Q: The target is a four-helix bundle copper-binding protein from Cytophagales, and the binder is a nanobody. Residues are numbered straight along each chain as shown.
Target sequence: MEAMQHEHTHTDTCFDCAETCERCVTALLEMGEEDSKGHDLTACIKLCRDCADICTLCGRLEARGSQFMKSYMTVCAEACEACAAECEKHADHVAHCKACAEACRKCAEECRAMAA
Starting nanobody sequence: QVQLQESGGGLVQAGGSLRLSCAASGSTDSIAIMGWYRQAPGKEREFVAGIFSSGRANYADSVKGRFTISRDNAKNTVYLQMNSLKPEDTAVYYCAVILEGDFNGRISGEEEYAYWGQGTQVTVSS

Co-folded model of the target and the binder:
Amino acid sequence: MEAMQHEHTHTDTCFDCAETCERCVTALLEMGEEDSKGHDLTACIKLCRDCADICTLCGRLEARGSQFMKSYMTVCAEACEACAAECEKHADHVAHCKACAEACRKCAEECRAMAA
Amino acid sequence: QVQLQESGGGLVQAGGSLRLSCAASGSTDSIAIMGWYRQAPGKEREFVAGIFSSGRANYADSVKGRFTISRDNAKNTVYLQMNSLKPEDTAVYYCAVILEGDFNGRISGEEEYAYWGQGTQVTVSS
Repeated sequence: MEAMQHEHTHTDTCFDCAETCERCVTALLEMGEEDSKGHDLTACIKLCRDCADICTLCGRLEARGSQFMKSYMTVCAEACEACAAECEKHADHVAHCKACAEACRKCAEECRAMAA
Repeated sequence: QVQLQESGGGLVQAGGSLRLSCAASGSTDSIAIMGWYRQAPGKEREFVAGIFSSGRANYADSVKGRFTISRDNAKNTVYLQMNSLKPEDTAVYYCAVILEGDFNGRISGEEEYAYWGQGTQVTVSS
């Protein structure tokens, strides 16, 4: 029973975003021409890969209370915003992009609220 | 330097509704999160709900489905719509804000809130 954990932290948001971005990249790389419906997904793949790495480090820095956490939040926010914007272009035809965009927007918002 | 002014508290019977308002003034461009806390007699102050400028909201488990937090960014005002009120909702309700740069990742972390209202009493009778 996990009832005593009454909220997600930003660490949770970071790792959820990283996981969602990884799943998105994998799904996009496995898509065939019919599934992509003629859309070019290259920029989305590139940004999701970067965002996954950046959010992974963000979560690690936040969890350890790193002195660099607050300055790093700006980089994390920028990556998440760029990734979300690109994924949103495909949210209507690729479900993984919709999920990724939502996770990235949530993460970016928290990063901006934390940034020094 | 944010000032918070709460309104909307009062006495209501169980099952009823109330809407709380809290207007922020001063350095409002720096407000990242607006939230509501409550303190019942003999208990510690507890998180009720918080909301980002985007409208994304978080709730304590005890109020999910019954309370709705909302925010009017143009008026720098946060609201708490309280439906299906129960006697255990009786408390002083406090408005509070987290400033940009002060958020440390826990919207329900009381220590993150820099400015607080004076509170408004909500009493739910059976």
How does the starting design sit on the target?

A: It sits mostly through two loops. In CDR3, Gly101 and Phe103 make backbone hydrogen bonds to the target's Lys70, and Gly101 also pairs backbone to backbone with Ala113. Phe103 packs against Glu110, Ala113 and Met114, Asn104 hydrogen-bonds to Lys70, and Gly105 pairs with the backbone of His10. Further along, Arg106 forms a salt bridge with Glu7 and Ser108 hydrogen-bonds to it. In CDR2, Phe52 packs on Glu109 and Glu110, Ser54 hydrogen-bonds to Glu109, and Arg56 forms salt bridges with both glutamates, though it lies close to the like-charged Lys106. CDR1 adds Ala32, against Ala113. All of this is computed, structures and effects alike: each effect is a structure prediction model's judgement of the interface, and no experiment has confirmed any of it.

Q: The first candidate changes CDR3. Would Ile107Asn strengthen how the binder grips the target?

A: In the starting design, Ile107 only grazes the target's Glu7. No, the substitution is predicted to weaken the grip, and by a wide margin, so the starting design remains the current lead. The model no longer settles on a reliable placement for the binder, so there are no new contacts to read. A likely reason is that a greasy side chain suits this spot better than a polar amide.

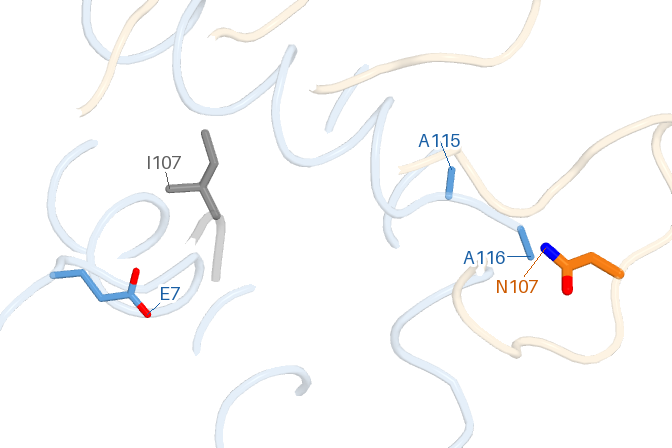
Ile107Asn in orange over the old side chain in gray, laid onto the earlier design's pose, with target residues Glu7, Ala115 and Ala116 in blue. In every panel, a dashed line is a polar contact in that particular model; the text counts only contacts that most of the models share.

Q: With Glu100Tyr/Phe103Tyr, both in CDR3, is binding to the target tightened or loosened?

A: Glu100 makes only a fleeting contact with the target's Ala113, while Phe103 packs on Glu110, Ala113 and Met114 and holds Lys70 through its backbone. Tightened, by the model's reckoning, and plainly so: this pair becomes the current lead. Tyr100 now packs on Arg112 and Ala113, and Tyr103 keeps every contact Phe103 had. The new contacts are all at position 100, where an aromatic ring offers more surface than the acid did, but the two substitutions arrive together and their shares can't be separated.

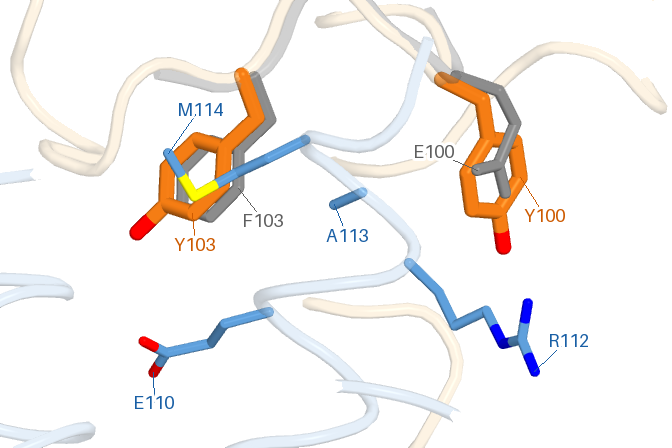
Glu100Tyr and Phe103Tyr, shown with target residues Glu110, Arg112, Ala113 and Met114.

Q: Categorise Asn58Phe, in CDR2: affinity-enhancing, affinity-reducing or affinity-neutral?

A: Asn58 has no lasting contact with the target. Predicted to be affinity-reducing, strongly, so the tyrosine pair stays in the lead. The binder's placement becomes unreliable, and the old contacts don't explain why, since there were none to lose. One possibility is that a bulky aromatic ring is simply too large for this place.

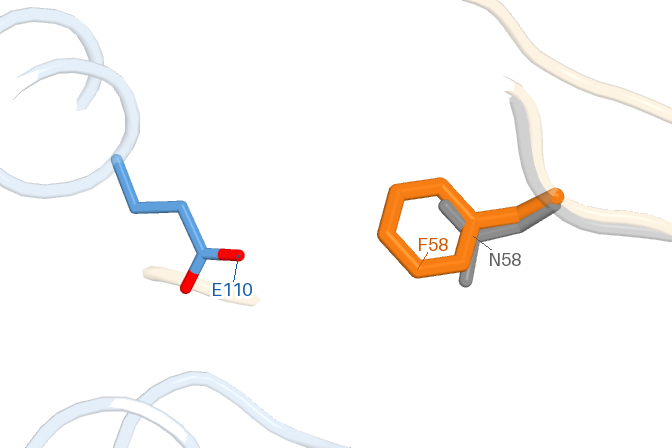
Asn58Phe laid onto the earlier design's pose, with target residue Glu110.

Q: How would you characterise the impact of Phe52Leu/Tyr103Ala on the bound state?

A: Two aromatic residues go at once. Phe52, in CDR2, packs on the target's Glu109 and Glu110; Tyr103, in CDR3, packs on Glu110, Ala113 and Met114, with a backbone hydrogen bond to Lys70. The bound state is predicted to be heavily destabilised, and the lead is unchanged. No trustworthy pose remains. Both replacements lack an aromatic ring, and alanine is much smaller than tyrosine, so lost packing surface is a fair inference. Which of the two matters more is unknown.

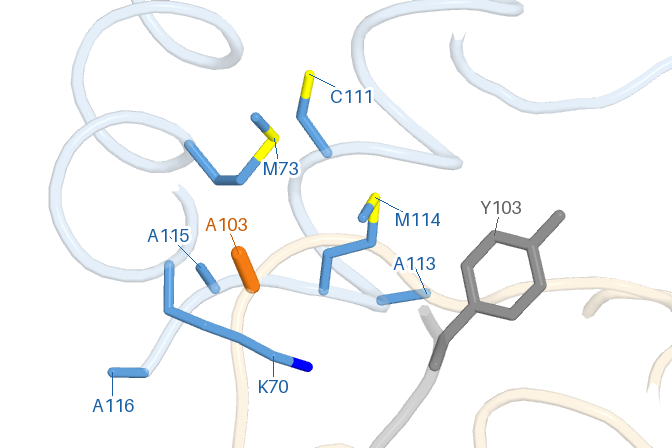
Tyr103Ala, from the candidate that also carries Phe52Leu, laid onto the earlier design's pose with target residues Lys70, Met73, Cys111, Ala113, Met114, Ala115 and Ala116.

Q: Does Asp102Glu, in CDR3, undermine what the current lead already does well against the target?

A: Asp102 lightly touches the target's Lys70 and Ala113. No, it is predicted to keep pace, with no real difference either way, so the lead is kept as it is. Glu102 makes the same light touches. That fits the chemistry: the negative charge near Lys70 is preserved, and the side chain grows only slightly.

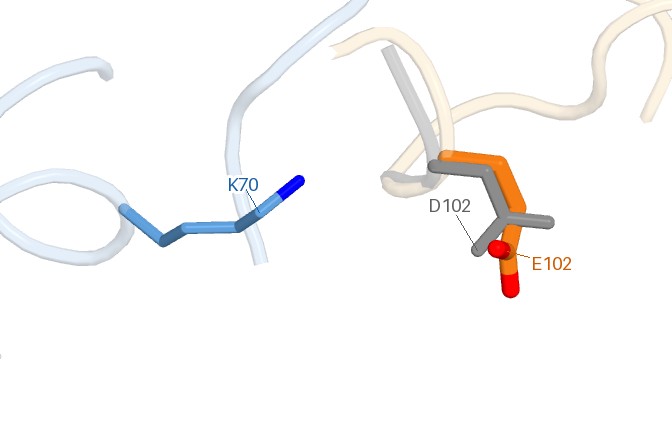
Asp102Glu beside target residue Lys70.

Q: Would Gly105Asn, also in CDR3, strengthen how the binder grips the target?

A: Gly105 pairs with His10 of the target, backbone to backbone. No, the prediction is a much weaker grip, and the lead stands. The modelled pose can't be relied on, so the fate of that hydrogen bond can't be read. Glycine has no side chain, and the likeliest trouble is that asparagine brings bulk to a place that has little room for it.

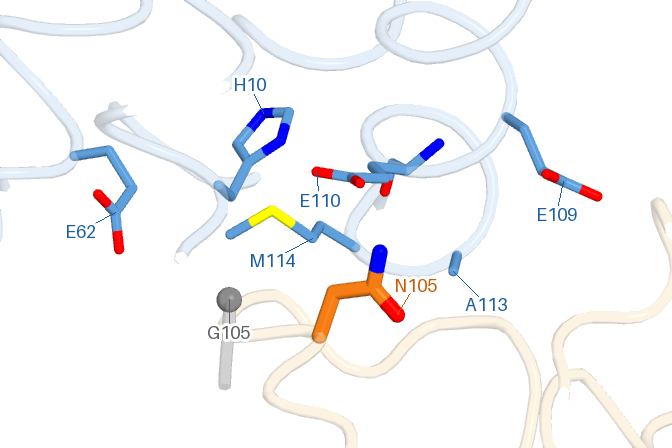
Gly105Asn laid onto the earlier design's pose, with target residues His10, Glu62, Glu109, Glu110, Ala113 and Met114.

Q: And with Gly105His at the same position, is binding tightened or loosened?

A: The starting point is the same glycine and the same backbone pairing with His10. Loosened, according to the prediction, and again by a lot; the lead doesn't move. Once more the model finds no dependable placement. Histidine and asparagine differ in shape and chemistry, yet both add a side chain where glycine has none, so size remains the simplest inference.

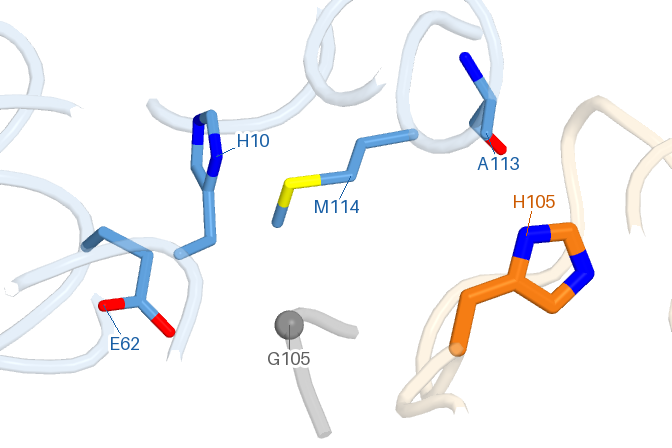
Gly105His laid onto the earlier design's pose, with target residues His10, Glu62, Ala113 and Met114.

Q: Categorise Ala32His/Tyr100Ile: affinity-enhancing, affinity-reducing or affinity-neutral?

A: Ala32, in CDR1, packs on the target's Ala113, and Tyr100, in CDR3, packs on Arg112 and the same Ala113. Affinity-reducing, the model predicts, and severely; the lead is retained. The pose is lost to view, so no new contacts can be named. Histidine is bulkier than alanine, and isoleucine lacks tyrosine's ring. Either change could be responsible, and this candidate can't say which.

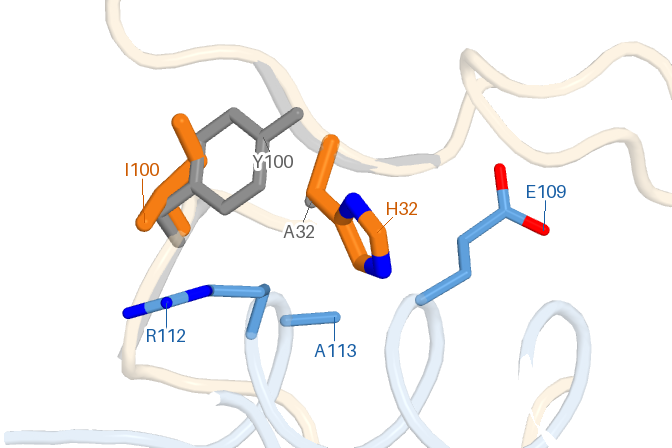
Ala32His and Tyr100Ile laid onto the earlier design's pose, with target residues Glu109, Arg112 and Ala113.

Q: How would you characterise the impact of Glu112Gln, towards the end of CDR3, on the bound state?

A: Glu112 has no steady contact with the target. Even so, the bound state is predicted to be plainly stabilised, and Glu112Gln joins the tyrosine pair in the current lead. Gln112 makes no steady contact either, so the contacts don't account for the gain. The substitution does remove a negative charge, which may help a binder facing several target glutamates, but that is only a guess.

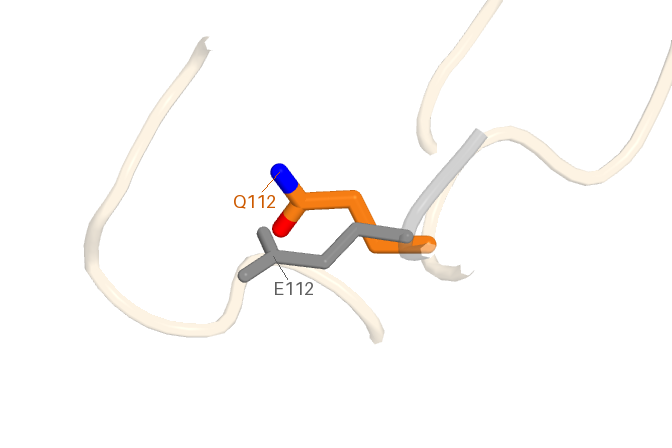
Glu112Gln, with no target residue close enough to be drawn.

Q: Does Ser53Lys, in CDR2, undermine what the current lead already does well against the target?

A: Ser53 just brushes the target's Glu109. No, it is predicted to build on it, with a plain improvement, and Ser53Lys is carried forward too. Lys53 now makes a hydrogen bond to Glu109 through its backbone, and the side chain of Arg56 gains one to the backbone of Lys106. A positive charge near an acidic residue is a sensible fit, though no salt bridge from Lys53 is seen.

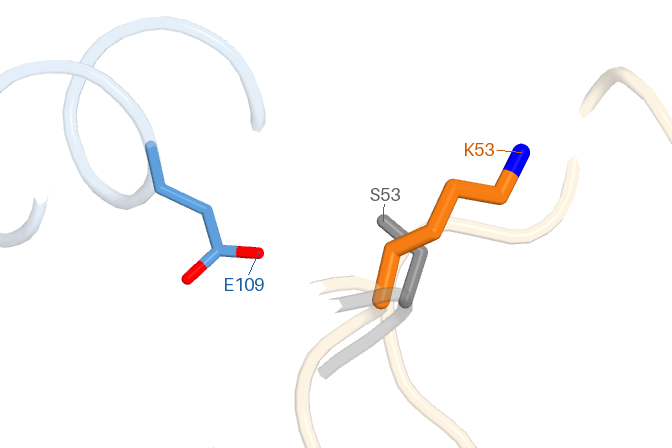
Ser53Lys beside target residue Glu109.

Q: Would Phe52Tyr/Gly101Met strengthen how the binder grips the target?

A: Phe52 packs on the target's Glu109 and Glu110. Gly101 hydrogen-bonds through its backbone to Lys70 and pairs with the backbone of Ala113. No, a far weaker grip is predicted, and the lead is unaltered. The placement is no longer dependable. Methionine puts a long side chain where glycine had none, which could disturb those backbone bonds, but with two substitutions present the blame can't yet be assigned.

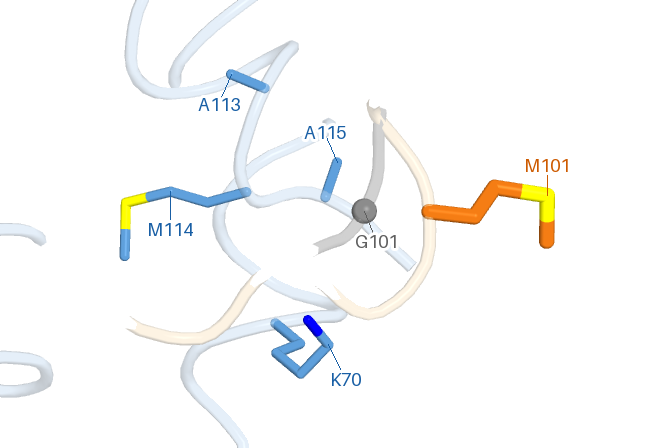
Gly101Met, from the candidate that also carries Phe52Tyr, laid onto the earlier design's pose with target residues Lys70, Ala113, Met114 and Ala115.

Q: With Arg56Phe/Ile107Ser, is binding tightened or loosened?

A: Arg56, in CDR2, is busy: it has salt bridges with the target's Glu109 and Glu110, a hydrogen bond to the backbone of Lys106, and packing on Lys106 and Glu110. Ile107, in CDR3, holds Glu7 through its backbone. Loosened, the prediction says, and drastically, so the lead holds. The binder shifts on the target; Phe56 only grazes Met114, and Ser107 finds no steady contact. Phenylalanine can't replace arginine's positive charge beside two glutamates, a probable part of the loss, though the serine may contribute.

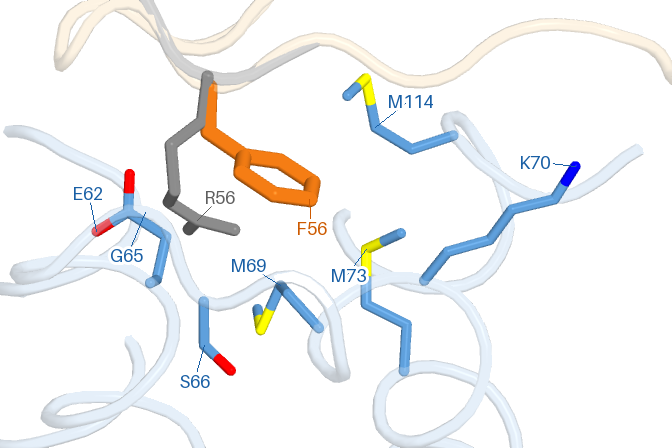
Arg56Phe, from the candidate that also carries Ile107Ser, with the old binder laid onto the new pose and target residues Glu62, Gly65, Ser66, Met69, Lys70, Met73 and Met114.

Q: Categorise Ser54Ile, in CDR2: affinity-enhancing, affinity-reducing or affinity-neutral?

A: Ser54 hydrogen-bonds to the target's Glu109 through both its backbone and its side chain. Predicted to be affinity-reducing, by a large margin; the lead stays put. Ile54 keeps the backbone bond and packs on Glu109, but its side chain can't hydrogen-bond. Arg56 also loses its salt bridge with Glu109, its bond to the backbone of Lys106 and its packing on Glu110, while Arg106 gains packing on Glu7. A greasy side chain in place of a polar one beside a charged glutamate is the likely problem.

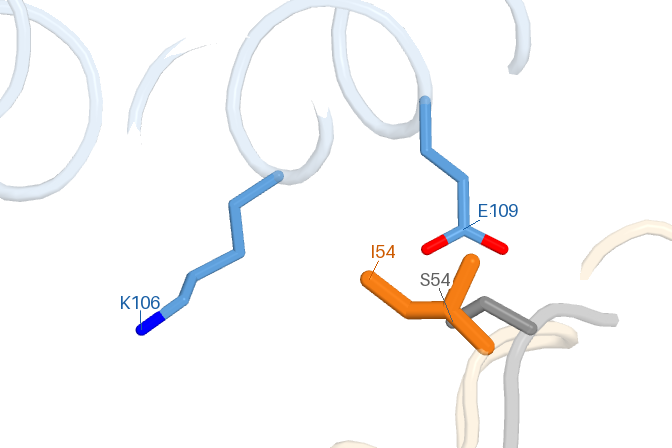
Ser54Ile with target residues Lys106 and Glu109.

Q: Gly101Met now comes alone. How would you characterise its impact on the bound state?

A: Gly101 still has its backbone bonds to the target's Lys70 and Ala113. The bound state is predicted to be strongly destabilised, and the lead is untouched. Again there is no pose to trust. So Gly101Met is damaging without any help from Phe52Tyr, whose own effect remains unknown. The added bulk at a glycine is the natural suspect.

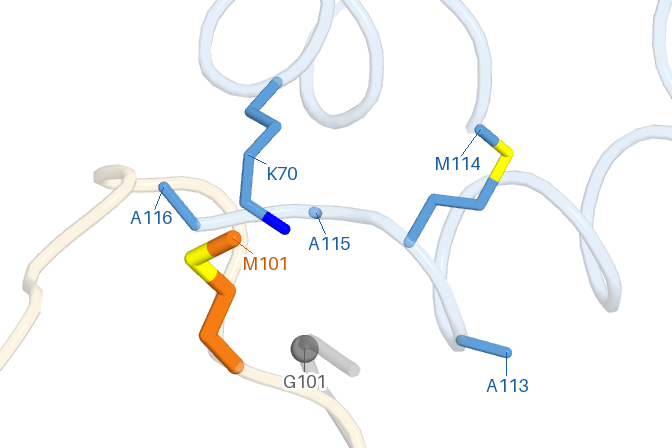
Gly101Met alone, laid onto the earlier design's pose, with target residues Lys70, Ala113, Met114, Ala115 and Ala116.

Q: Does Ser54Gln undermine what the current lead already does well against the target?

A: Here again Ser54 offers Glu109 both a backbone and a side-chain hydrogen bond. Yes, it is predicted to undermine it, plainly though less drastically than Ser54Ile, and the lead is kept. Gln54 retains the backbone bond and packs on Glu109, but the side-chain hydrogen bond is gone. Glutamine is polar, so polarity alone isn't enough; serine's small size probably matters too.

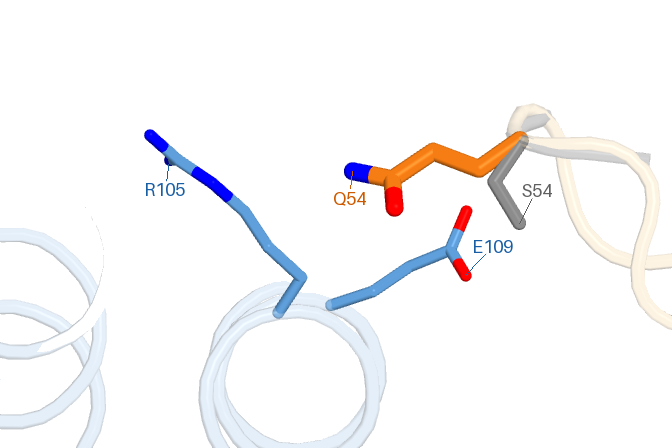
Ser54Gln with target residues Arg105 and Glu109.

Q: Would Ile107Val strengthen how the binder grips the target?

A: Ile107 holds the target's Glu7 through a backbone hydrogen bond. No, binding is predicted to stay roughly where it was, so the lead isn't replaced. Val107 keeps that bond, and Arg106 gains packing on Glu7. Valine is only slightly smaller than isoleucine and just as greasy, which fits the lack of change.

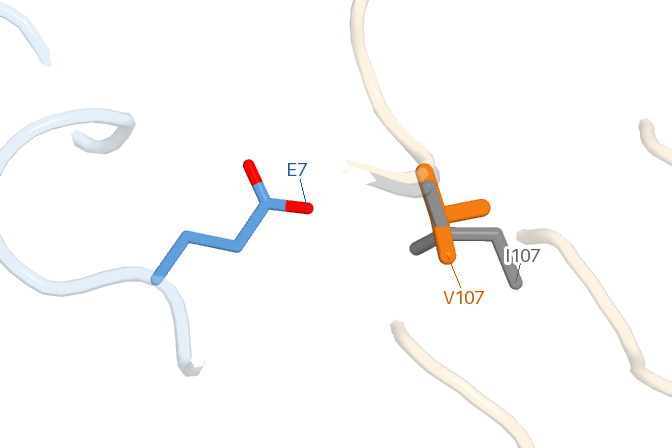
Ile107Val beside target residue Glu7.

Q: Which design comes out best overall?

A: The one carrying Glu100Tyr, Phe103Tyr, Glu112Gln and Ser53Lys, predicted to be far better than the starting design, with a confidently modelled interface.
Best design sequence: QVQLQESGGGLVQAGGSLRLSCAASGSTDSIAIMGWYRQAPGKEREFVAGIFKSGRANYADSVKGRFTISRDNAKNTVYLQMNSLKPEDTAVYYCAVILYGDYNGRISGEEQYAYWGQGTQVTVSS

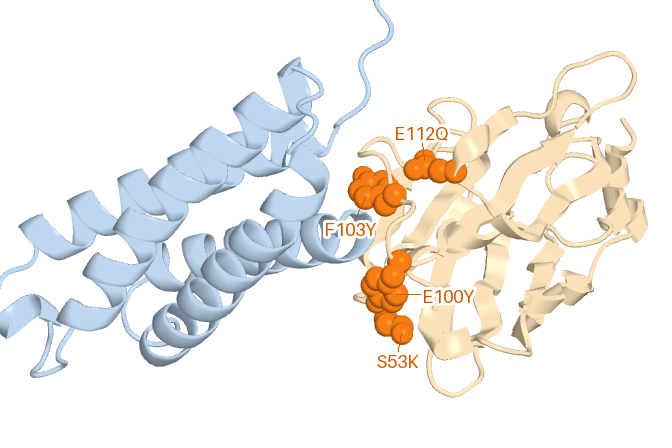
The whole final complex, target in pale blue and binder in pale orange, with the side chains that differ from the start as orange spheres.

Q: So what does this target want from a binder?

A: The predictions favor a CDR2 that answers the acidic pair Glu109 and Glu110: lysine at 53, a small hydrogen-bonding serine at 54, and most likely a positive arginine at 56, although its only replacement came along with Ile107Ser. In CDR3 they favor bare glycine at 101 and 105, where every side chain tried was costly, and a greasy residue at 107, where valine matches isoleucine but asparagine does not. Aromatic residues at 52, 100 and 103 look valuable for packing, but they were only ever changed in company, so that advice is softer. An acid at 102 can be either length. Away from the contacts, glutamine is favored over glutamate at 112 for reasons that remain unclear, and phenylalanine is best avoided at 58.